# Fitting a nanobody to the loops of a C-glycoside deglycosidase

The surface covered by this nanobody lay across several loops of the C-glycoside deglycosidase beta subunit from Microbacterium trichothecenolyticum. It offered aromatic rings, a run of isoleucines, exposed backbone and a few charged side chains.

Target sequence: MIPDRIIEQGTLRTDGPRAAVEVRLPWYRALPGSCIAGAELTIDGKTAPAESLRWEMNGAEFTFDELRTNIDEWWFPTDSAVLSGDLDIEADAEHEVTVGLTLYIPYIIISDTETLHIDEKNTKTMKAVAA

Starting nanobody: QVQLQESGGGLVQPGGSLRLSCAASGFTLDDAYMYWVRQAPEKGLEWVSTIIFHLNMIYYKDSVKGRFTVSRDNAKNTLYLQMNSLKPEDAAQYYCAAILEEGRSIRRYRGQGTQVTVSS

This is the structural model for those sequences.
């Protein structure tokens, strides 16, 4: 279990209408984009619209619809990804950031038709840096 | 060197019991994701059980729940499959399999298997 490793401390950034934070894989092994089933970004109790979310890994940016069919780009436990969404937050101020992740673990078979899902949330407080 | 060796198969009547063993070497059972799979003649591999000891996670195929039980002997680094109330559809070559995390890679290992035959 890796309960406190989703949010990379000190990585909150804003460019005005958007906020971004680095996230780490809360699992021991790399996963392809298609196993990143969903995310949620909440700052100071306000949740970014789901359709505004973007996932950046391996030098490229994806919507979650694009991730759903991506079996070629992999998220490694040693690498950060960037989760961003439409949230207007104040730069140079402290914010409470909550990230939720839903992941499939395809090699852990739990029934004839299912593999393991991980559904985890992580909350950290940090200063936002202007991008 | 990672090795898995199954034993304990044999001929049993319907309703009988067998205990399969999977002796592992080259790794500790706690470091792996362990599986029992089986293959009947002219069929593909069929998942039977998932065992992850370090996470306290054990899962069984629905058709064997309540009849099959996994266990371990740490001193012998051996995984067991106790099979009770055996049915003709359980007849198969049974394999022990392991997935090990090696750096940034996943390695998959499977033993040679042991035959379970169920006949009246």
């Amino acid at each position: 279990m890796i309960p406190d490793r989703i949010i990379e401390q000190g990585t909150l950034r804003t460019d005005g209408p958007r906020a971004a934070v680095e996230v780490r894989l809360p699992w021991y092994r790399a996963l392809p984009g298609s196993c990143i089933a969903g995310a949620e970004l909440t700052i100071d109790g306000k949740t970014a619209p789901a359709e505004s979310l973007r996932w950046e890994m391996n030098g490229a940016e994806f919507t979650f619809d694009e991730l759903r069919t991506n079996i070629d780009e992999w998220w490694f436990p040693t690498d950060s990804a960037v989760l961003s969404g439409d949230l207007d937050i104040e730069a140079d101020a402290e914010h409470e950031v909550t990230v939720g992740l839903t992941l499939y673990i395809p090699y852990i078979i739990i029934s004839d038709t299912e593999t393991l899902h991980i559904d985890e949330k992580n909350t950290k407080t940090m200063k936002a840096v202007a991008a | 060197q990672v090795q898995l060796q199954e034993s304990g198969g044999g001929l049993v009547q319907p309703g009988g019991s067998l205990r399969l063993s999977c002796a592992a070497s080259g790794f500790t059972l706690d470091d792996a994701y362990m599986y029992w799979v089986r293959q009947a003649p002219e069929k593909g591999l069929e998942w039977v059980s998932t065992i992850i000891f370090h996470l306290n996670m054990i899962y069984y195929k629905d058709s064997v729940k309540g009849r099959f039980t996994v266990s371990r002997d740490n001193a012998k680094n051996t995984l067991y499959l106790q099979m009770n109330s055996l049915k003709p559809e359980d007849a198969a070559q049974y394999y022990c399999a392991a997935i090990l995390e090696e750096g940034r890679s996943i390695r998959r290992y499977r033993g040679q298997g042991t035959q379970v035959t169920v006949s009246s």

Residues are numbered sequentially along each chain, without an antibody numbering scheme. All structures and binding effects here were computed, so however believable, they are not measurements.

In the starting model, the binder lay along the target loop from Y107 to D112. Binder Y35 and T50 hydrogen-bonded to its backbone, Y33, W47, I52 and Y59 packed against it, and K61 formed a salt bridge with target D112. CDR3, the nanobody's third binding loop, reached target R29, F76 and D79. Each trial made substitutions in the running best, beginning with this design.

## 1. I99V, R104F, S105T and R108E

Together, the CDR3 substitutions I99V, R104F, S105T and R108E ranked worse than the start. Binder R104 had rested against target F76 and paired with target D79. Binder I99 had only grazed target Y107, and the other two lacked steady contacts. Phenylalanine cannot form a salt bridge, which may have mattered, but the variant could not be placed reliably and no single substitution could be blamed. The start remained the running best.

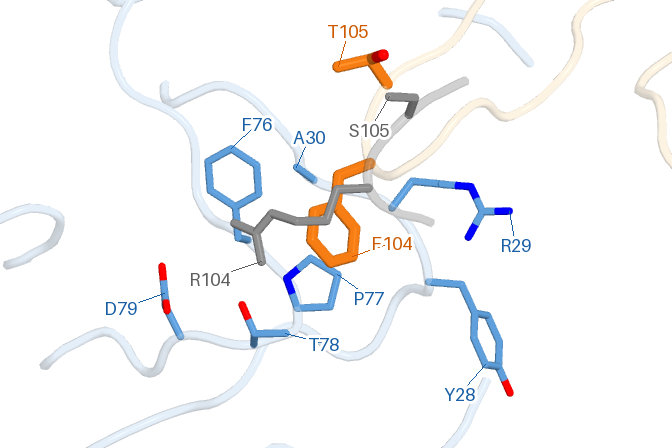
Binder R104F and S105T near target R29, F76 and D79, with old side chains in gray, new ones in orange and target residues in blue. Throughout, dashed lines are the polar contacts of just the one model drawn; the text follows the consensus of the predictions, so the two can differ.

## 2. H54A and R108I

H54A with R108I was predicted to boost binding greatly. In CDR2, binder H54 had made no lasting contact, whereas A54 settled against target Y28. Binder I52 also gained packing against Y28, and binder M57 against target W27. Binder position 108 had no steady contact before or after. A smaller residue at 54 may have let CDR2 approach the two rings, although the substitutions were not tested separately. Both were carried forward.

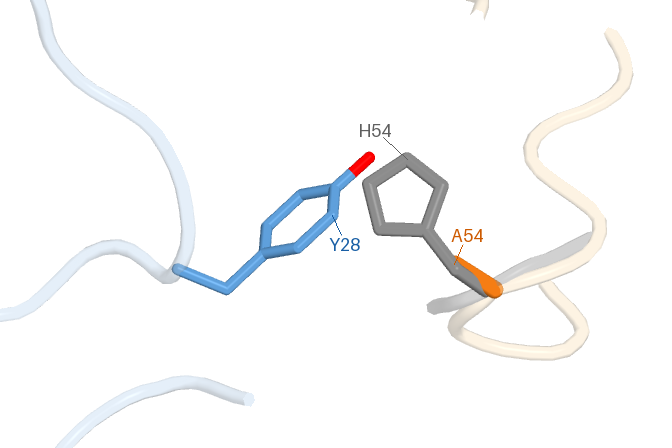
Binder H54A beside target Y28, with the old binder overlaid on the new pose.

## 3. D30E and Y59I

The pair D30E and Y59I ranked far worse and was dropped. Binder position 30, in CDR1, still brushed target R29, and position 59, in CDR2, still lay against target I110. Elsewhere, binder I52 and M57 lost their new contacts with target Y28 and W27, while binder Y33 picked up W27. Looser CDR2 packing may have contributed, but the contacts of the substituted residues explained little.

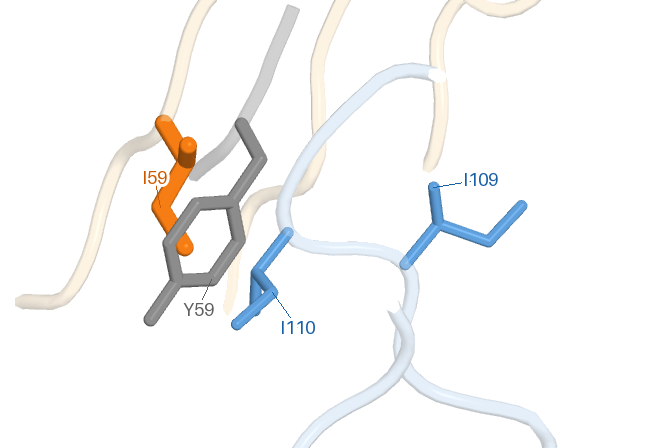
Binder Y59I next to target I109 and I110.

## 4. A54I and Y59I

Combining A54I with Y59I left the ranking about the same, and neither was kept. The isoleucines retained their predecessors' partners, target Y28 and I110. Among several nearby changes, binder D30 gained a backbone hydrogen bond to target R29, while binder E101 lost a salt bridge to it. Since Y59I was tolerated here, either D30E drove the previous drop or A54I offset a cost of Y59I.

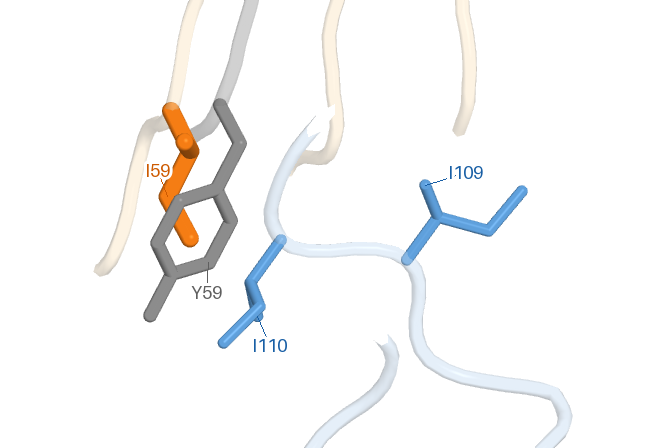
The binder's Y59I substitution, with target I109 and I110.

## 5. D31Q

On its own, D31Q was predicted to diminish binding sharply. This CDR1 position kept its backbone hydrogen bond to target R29, but binder E101 lost its salt bridge with that arginine, and binder M57 left target W27. New contacts from binder D30 and Y33 evidently did not compensate. Glutamine removes a negative charge, so weaker attraction to R29 was a reasonable explanation. D31 stayed.

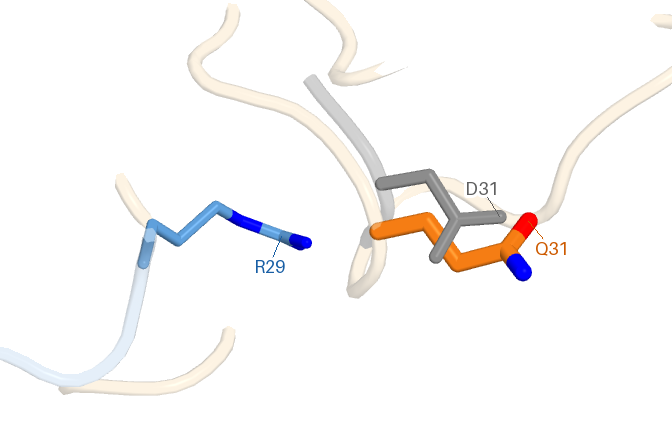
Binder D31Q beside target R29.

## 6. A54F and R104L

The variant carrying A54F and R104L ranked far worse and was discarded. In the running best, binder A54 touched target Y28, while binder R104 lay against target W74 and made a backbone hydrogen bond with it. The variant gave no dependable pose. A bulky ring might have crowded Y28, or leucine might have lacked arginine's reach and charge.

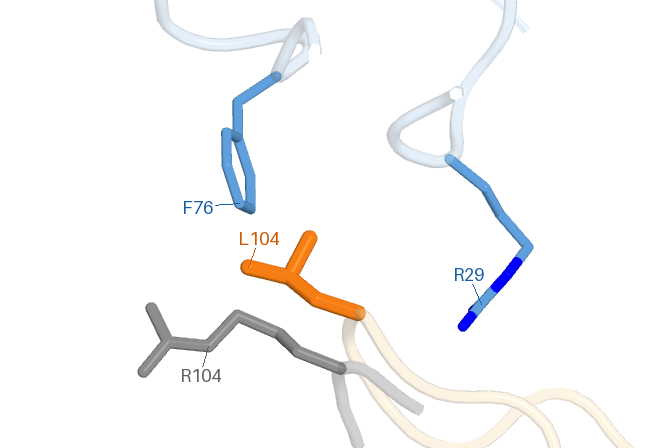
Binder R104L with target R29 and F76, the old binder superimposed on the new pose.

## 7. E102R

The CDR3 charge reversal E102R ranked slightly better and joined the running best. Neither side chain contacted the target steadily, but binder D31 gained a salt bridge with target R29. The benefit therefore seemed indirect, and it fitted the earlier hint that the charge on D31 mattered.

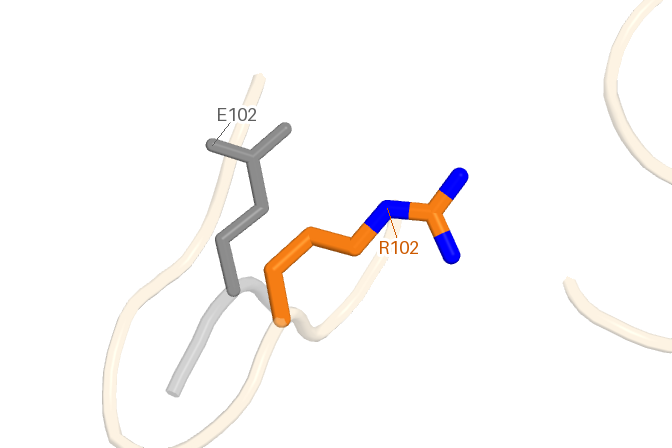
Binder E102R, with no target residue near enough to show.

## 8. E101V and G103D

E101V and G103D together were predicted to diminish binding greatly. Binder E101 had packed against target R29 and W74 and hydrogen-bonded to the backbone of target A30, while binder G103 skimmed target F76. Afterwards the pose shifted, with V101 making backbone hydrogen bonds to target Y28 and R29, and D103 to R29.

Binder D31 lost its salt bridge, and binder Y33 lost its hydrogen bond to target W27 and exchanged packing against Y28 for a hydrogen bond. The new bonds apparently did not repay these losses, and the running best stood.

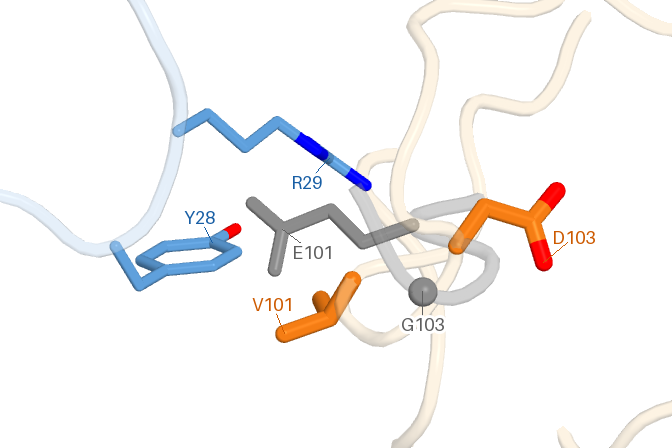
Binder E101V and G103D near target Y28 and R29, with the old binder overlaid on the new pose.

## 9. I99V

I99V made little difference to predicted binding and was not adopted. Valine is one carbon smaller, and this CDR3 residue went from packing against target Y107 to merely grazing it. Binder I52 also lost contact with target W27, and binder E101 its bond to target A30. These contacts appeared dispensable in this setting.

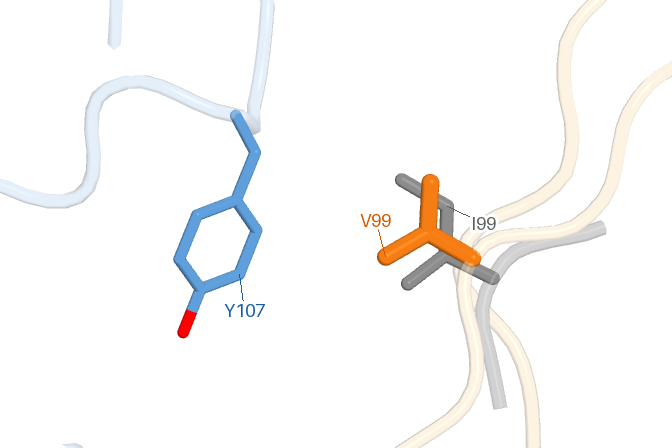
Binder I99V beside target Y107.

## 10. R104Y

With R104Y alone, the design ranked far worse. Binder R104 had formed a salt bridge with target E73, made a backbone hydrogen bond to target W74, and lain against W74 and F76. The tyrosine variant had no trustworthy placement. Arginine's flat, positive tip suits both aromatic rings and acids, a combination that a neutral ring probably could not match. R104 was retained.

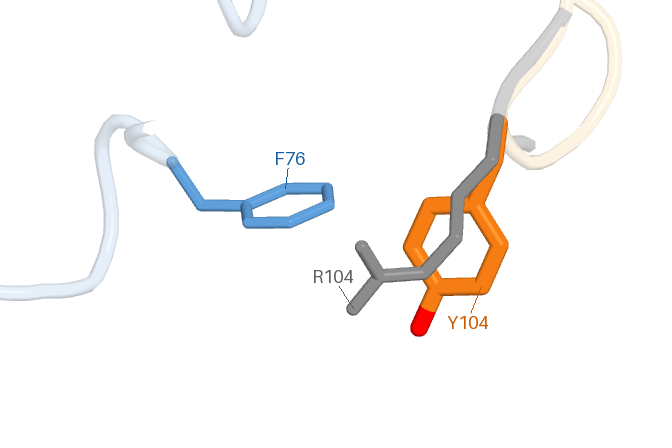
Binder R104Y near target F76, with the old binder superimposed on the new pose.

## 11. N56G, I99V, E101V and G103D

The combination of N56G, I99V, E101V and G103D was predicted to boost binding slightly, and all four were carried forward. Binder V101 kept only the packing against target W74, V99 lightly touched target Y107, and D103 had no steady partner. Binder position 56, in CDR2, had none before or after.

E101V and G103D had fared badly in trial 8, so adding N56G and I99V changed the result considerably. Glycine's flexibility might have helped, but the contacts did not reveal why.

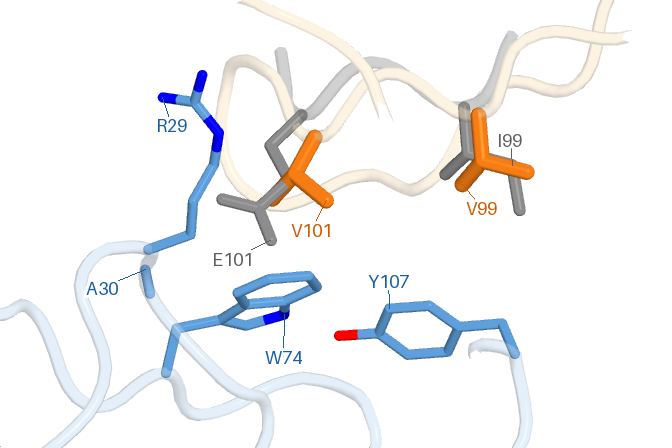
Binder E101V and I99V among target R29, A30, W74 and Y107.

## 12. I52F and L55M

I52F plus L55M, both in CDR2, ranked far worse and were set aside. Binder I52 and L55 had both nestled against target W27 and Y28, with I52 also reaching target I108. No reliable complex emerged for the variant. Both replacements were still hydrophobic, which suggested a problem of shape.

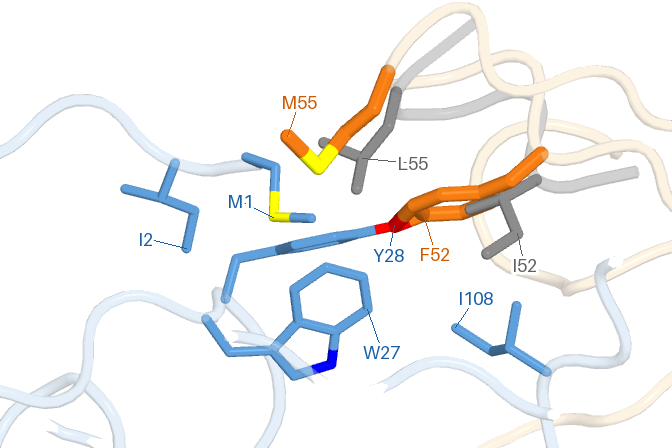
Binder L55M and I52F with target I2, W27, Y28 and I108.

## 13. L29I

The CDR1 substitution L29I ranked about level with the running best and was not kept. Neither residue had a steady target contact. Small gains elsewhere, including binder L55 against target I2, came with the loss of packing between binder W47 and target D112.

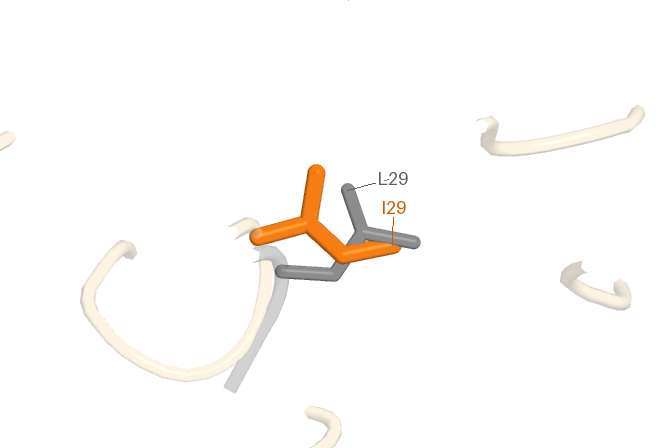
Binder L29I, with no target residue close enough to draw.

## 14. R107E

R107E, in CDR3, was predicted to boost binding and entered the running best. Neither arginine nor glutamate held a steady contact, and binder V101 and I106 actually lost packing against target W74. The contacts did not explain the gain, though reducing the positive charge of an arginine-rich loop may have altered its preferred shape.

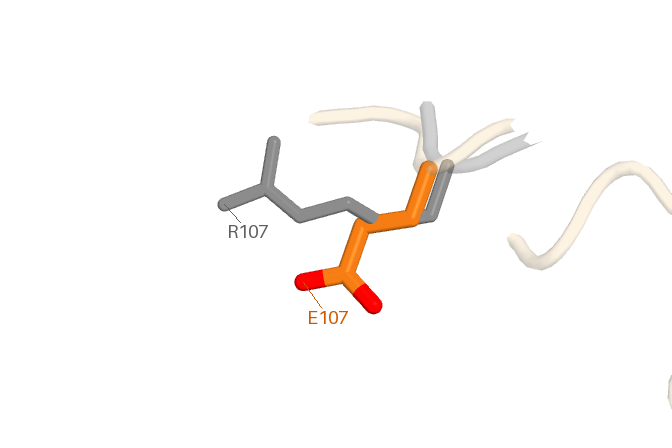
Binder R107E, with no target residue within drawing distance.

## 15. I52F

Tested alone, I52F ranked far worse, so isoleucine stayed. Binder I52 had packed against target I108, and the variant could not be positioned with confidence. This substitution thus hurt the prediction without L55M, probably because a rigid ring did not fit the available space.

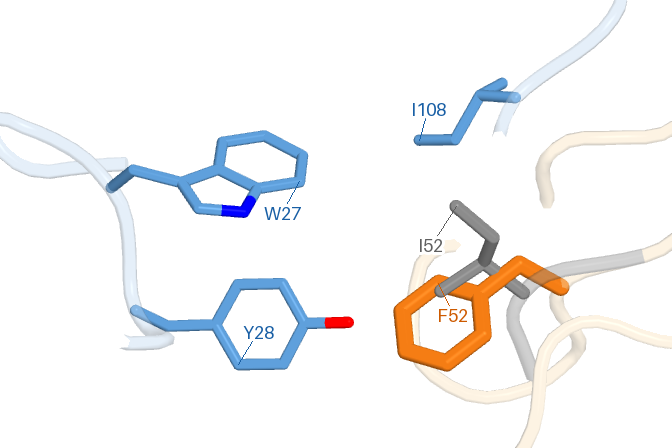
Binder I52F near target W27, Y28 and I108.

## 16. V101E and S105T

V101E with S105T was predicted to diminish binding markedly, ranking far below the running best. Like valine, binder E101 only brushed target R29, A30 and W74, now adding F76, while T105 lost serine's light touch on W74. Binder D31 traded its salt bridge with R29 for a backbone hydrogen bond, and binder W47 and M57 lost packing against target D112 and W27. These losses may have contributed. Neither substitution was kept.

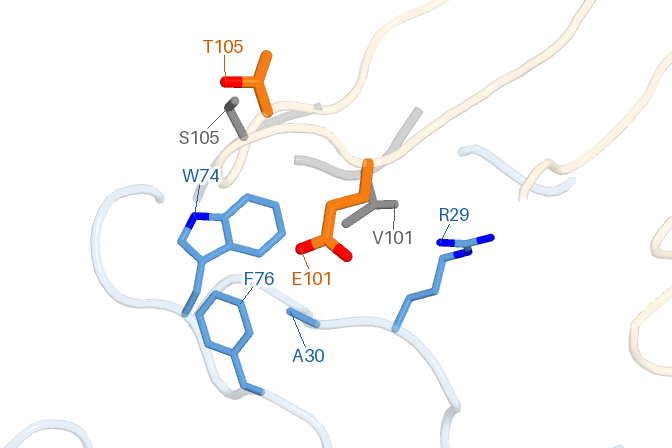
Binder V101E and S105T with target R29, A30, W74 and F76.

## What this target wants from a binder

The overall best design came from trial 14 and carried H54A, N56G, I99V, E101V, E102R, G103D, R107E and R108I. It ranked far better than the start, with a confidently predicted interface.

Final nanobody: QVQLQESGGGLVQPGGSLRLSCAASGFTLDDAYMYWVRQAPEKGLEWVSTIIFALGMIYYKDSVKGRFTVSRDNAKNTLYLQMNSLKPEDAAQYYCAAVLVRDRSIEIYRGQGTQVTVSS

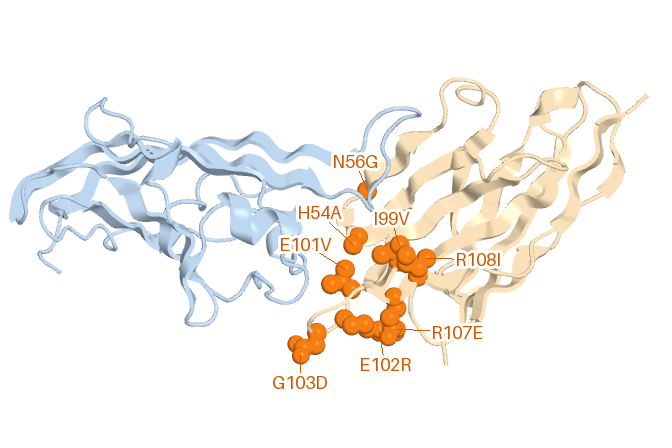
The final complex, with the target in pale blue, the binder in pale orange and side chains that differ from the start as orange spheres.

The favored models kept the original grip on the target's Y107 to D112 loop. Binder Y35 and T50 supplied hydrogen bonds to its backbone, Y33, W47 and Y59 supplied hydrophobic packing, and K61 paired with target D112.

Around target W27, Y28 and I108, the predictions favored aliphatic binder side chains: isoleucine at 52 and alanine at 54, flanked by L55 and M57. Isoleucine at 54 was also tolerated alongside Y59I. They also favored two charged binder residues, an aspartate at 31 facing target R29 and an arginine at 104 against target W74 and F76.

The predictions argued against phenylalanine at binder position 52, glutamine at 31 and tyrosine at 104, and every variant lacking R104 ranked worse. Substitutions at 101 and 103 depended on the accompanying changes, while charge reversals at 102 and 107 improved the ranking without any steady contact of their own.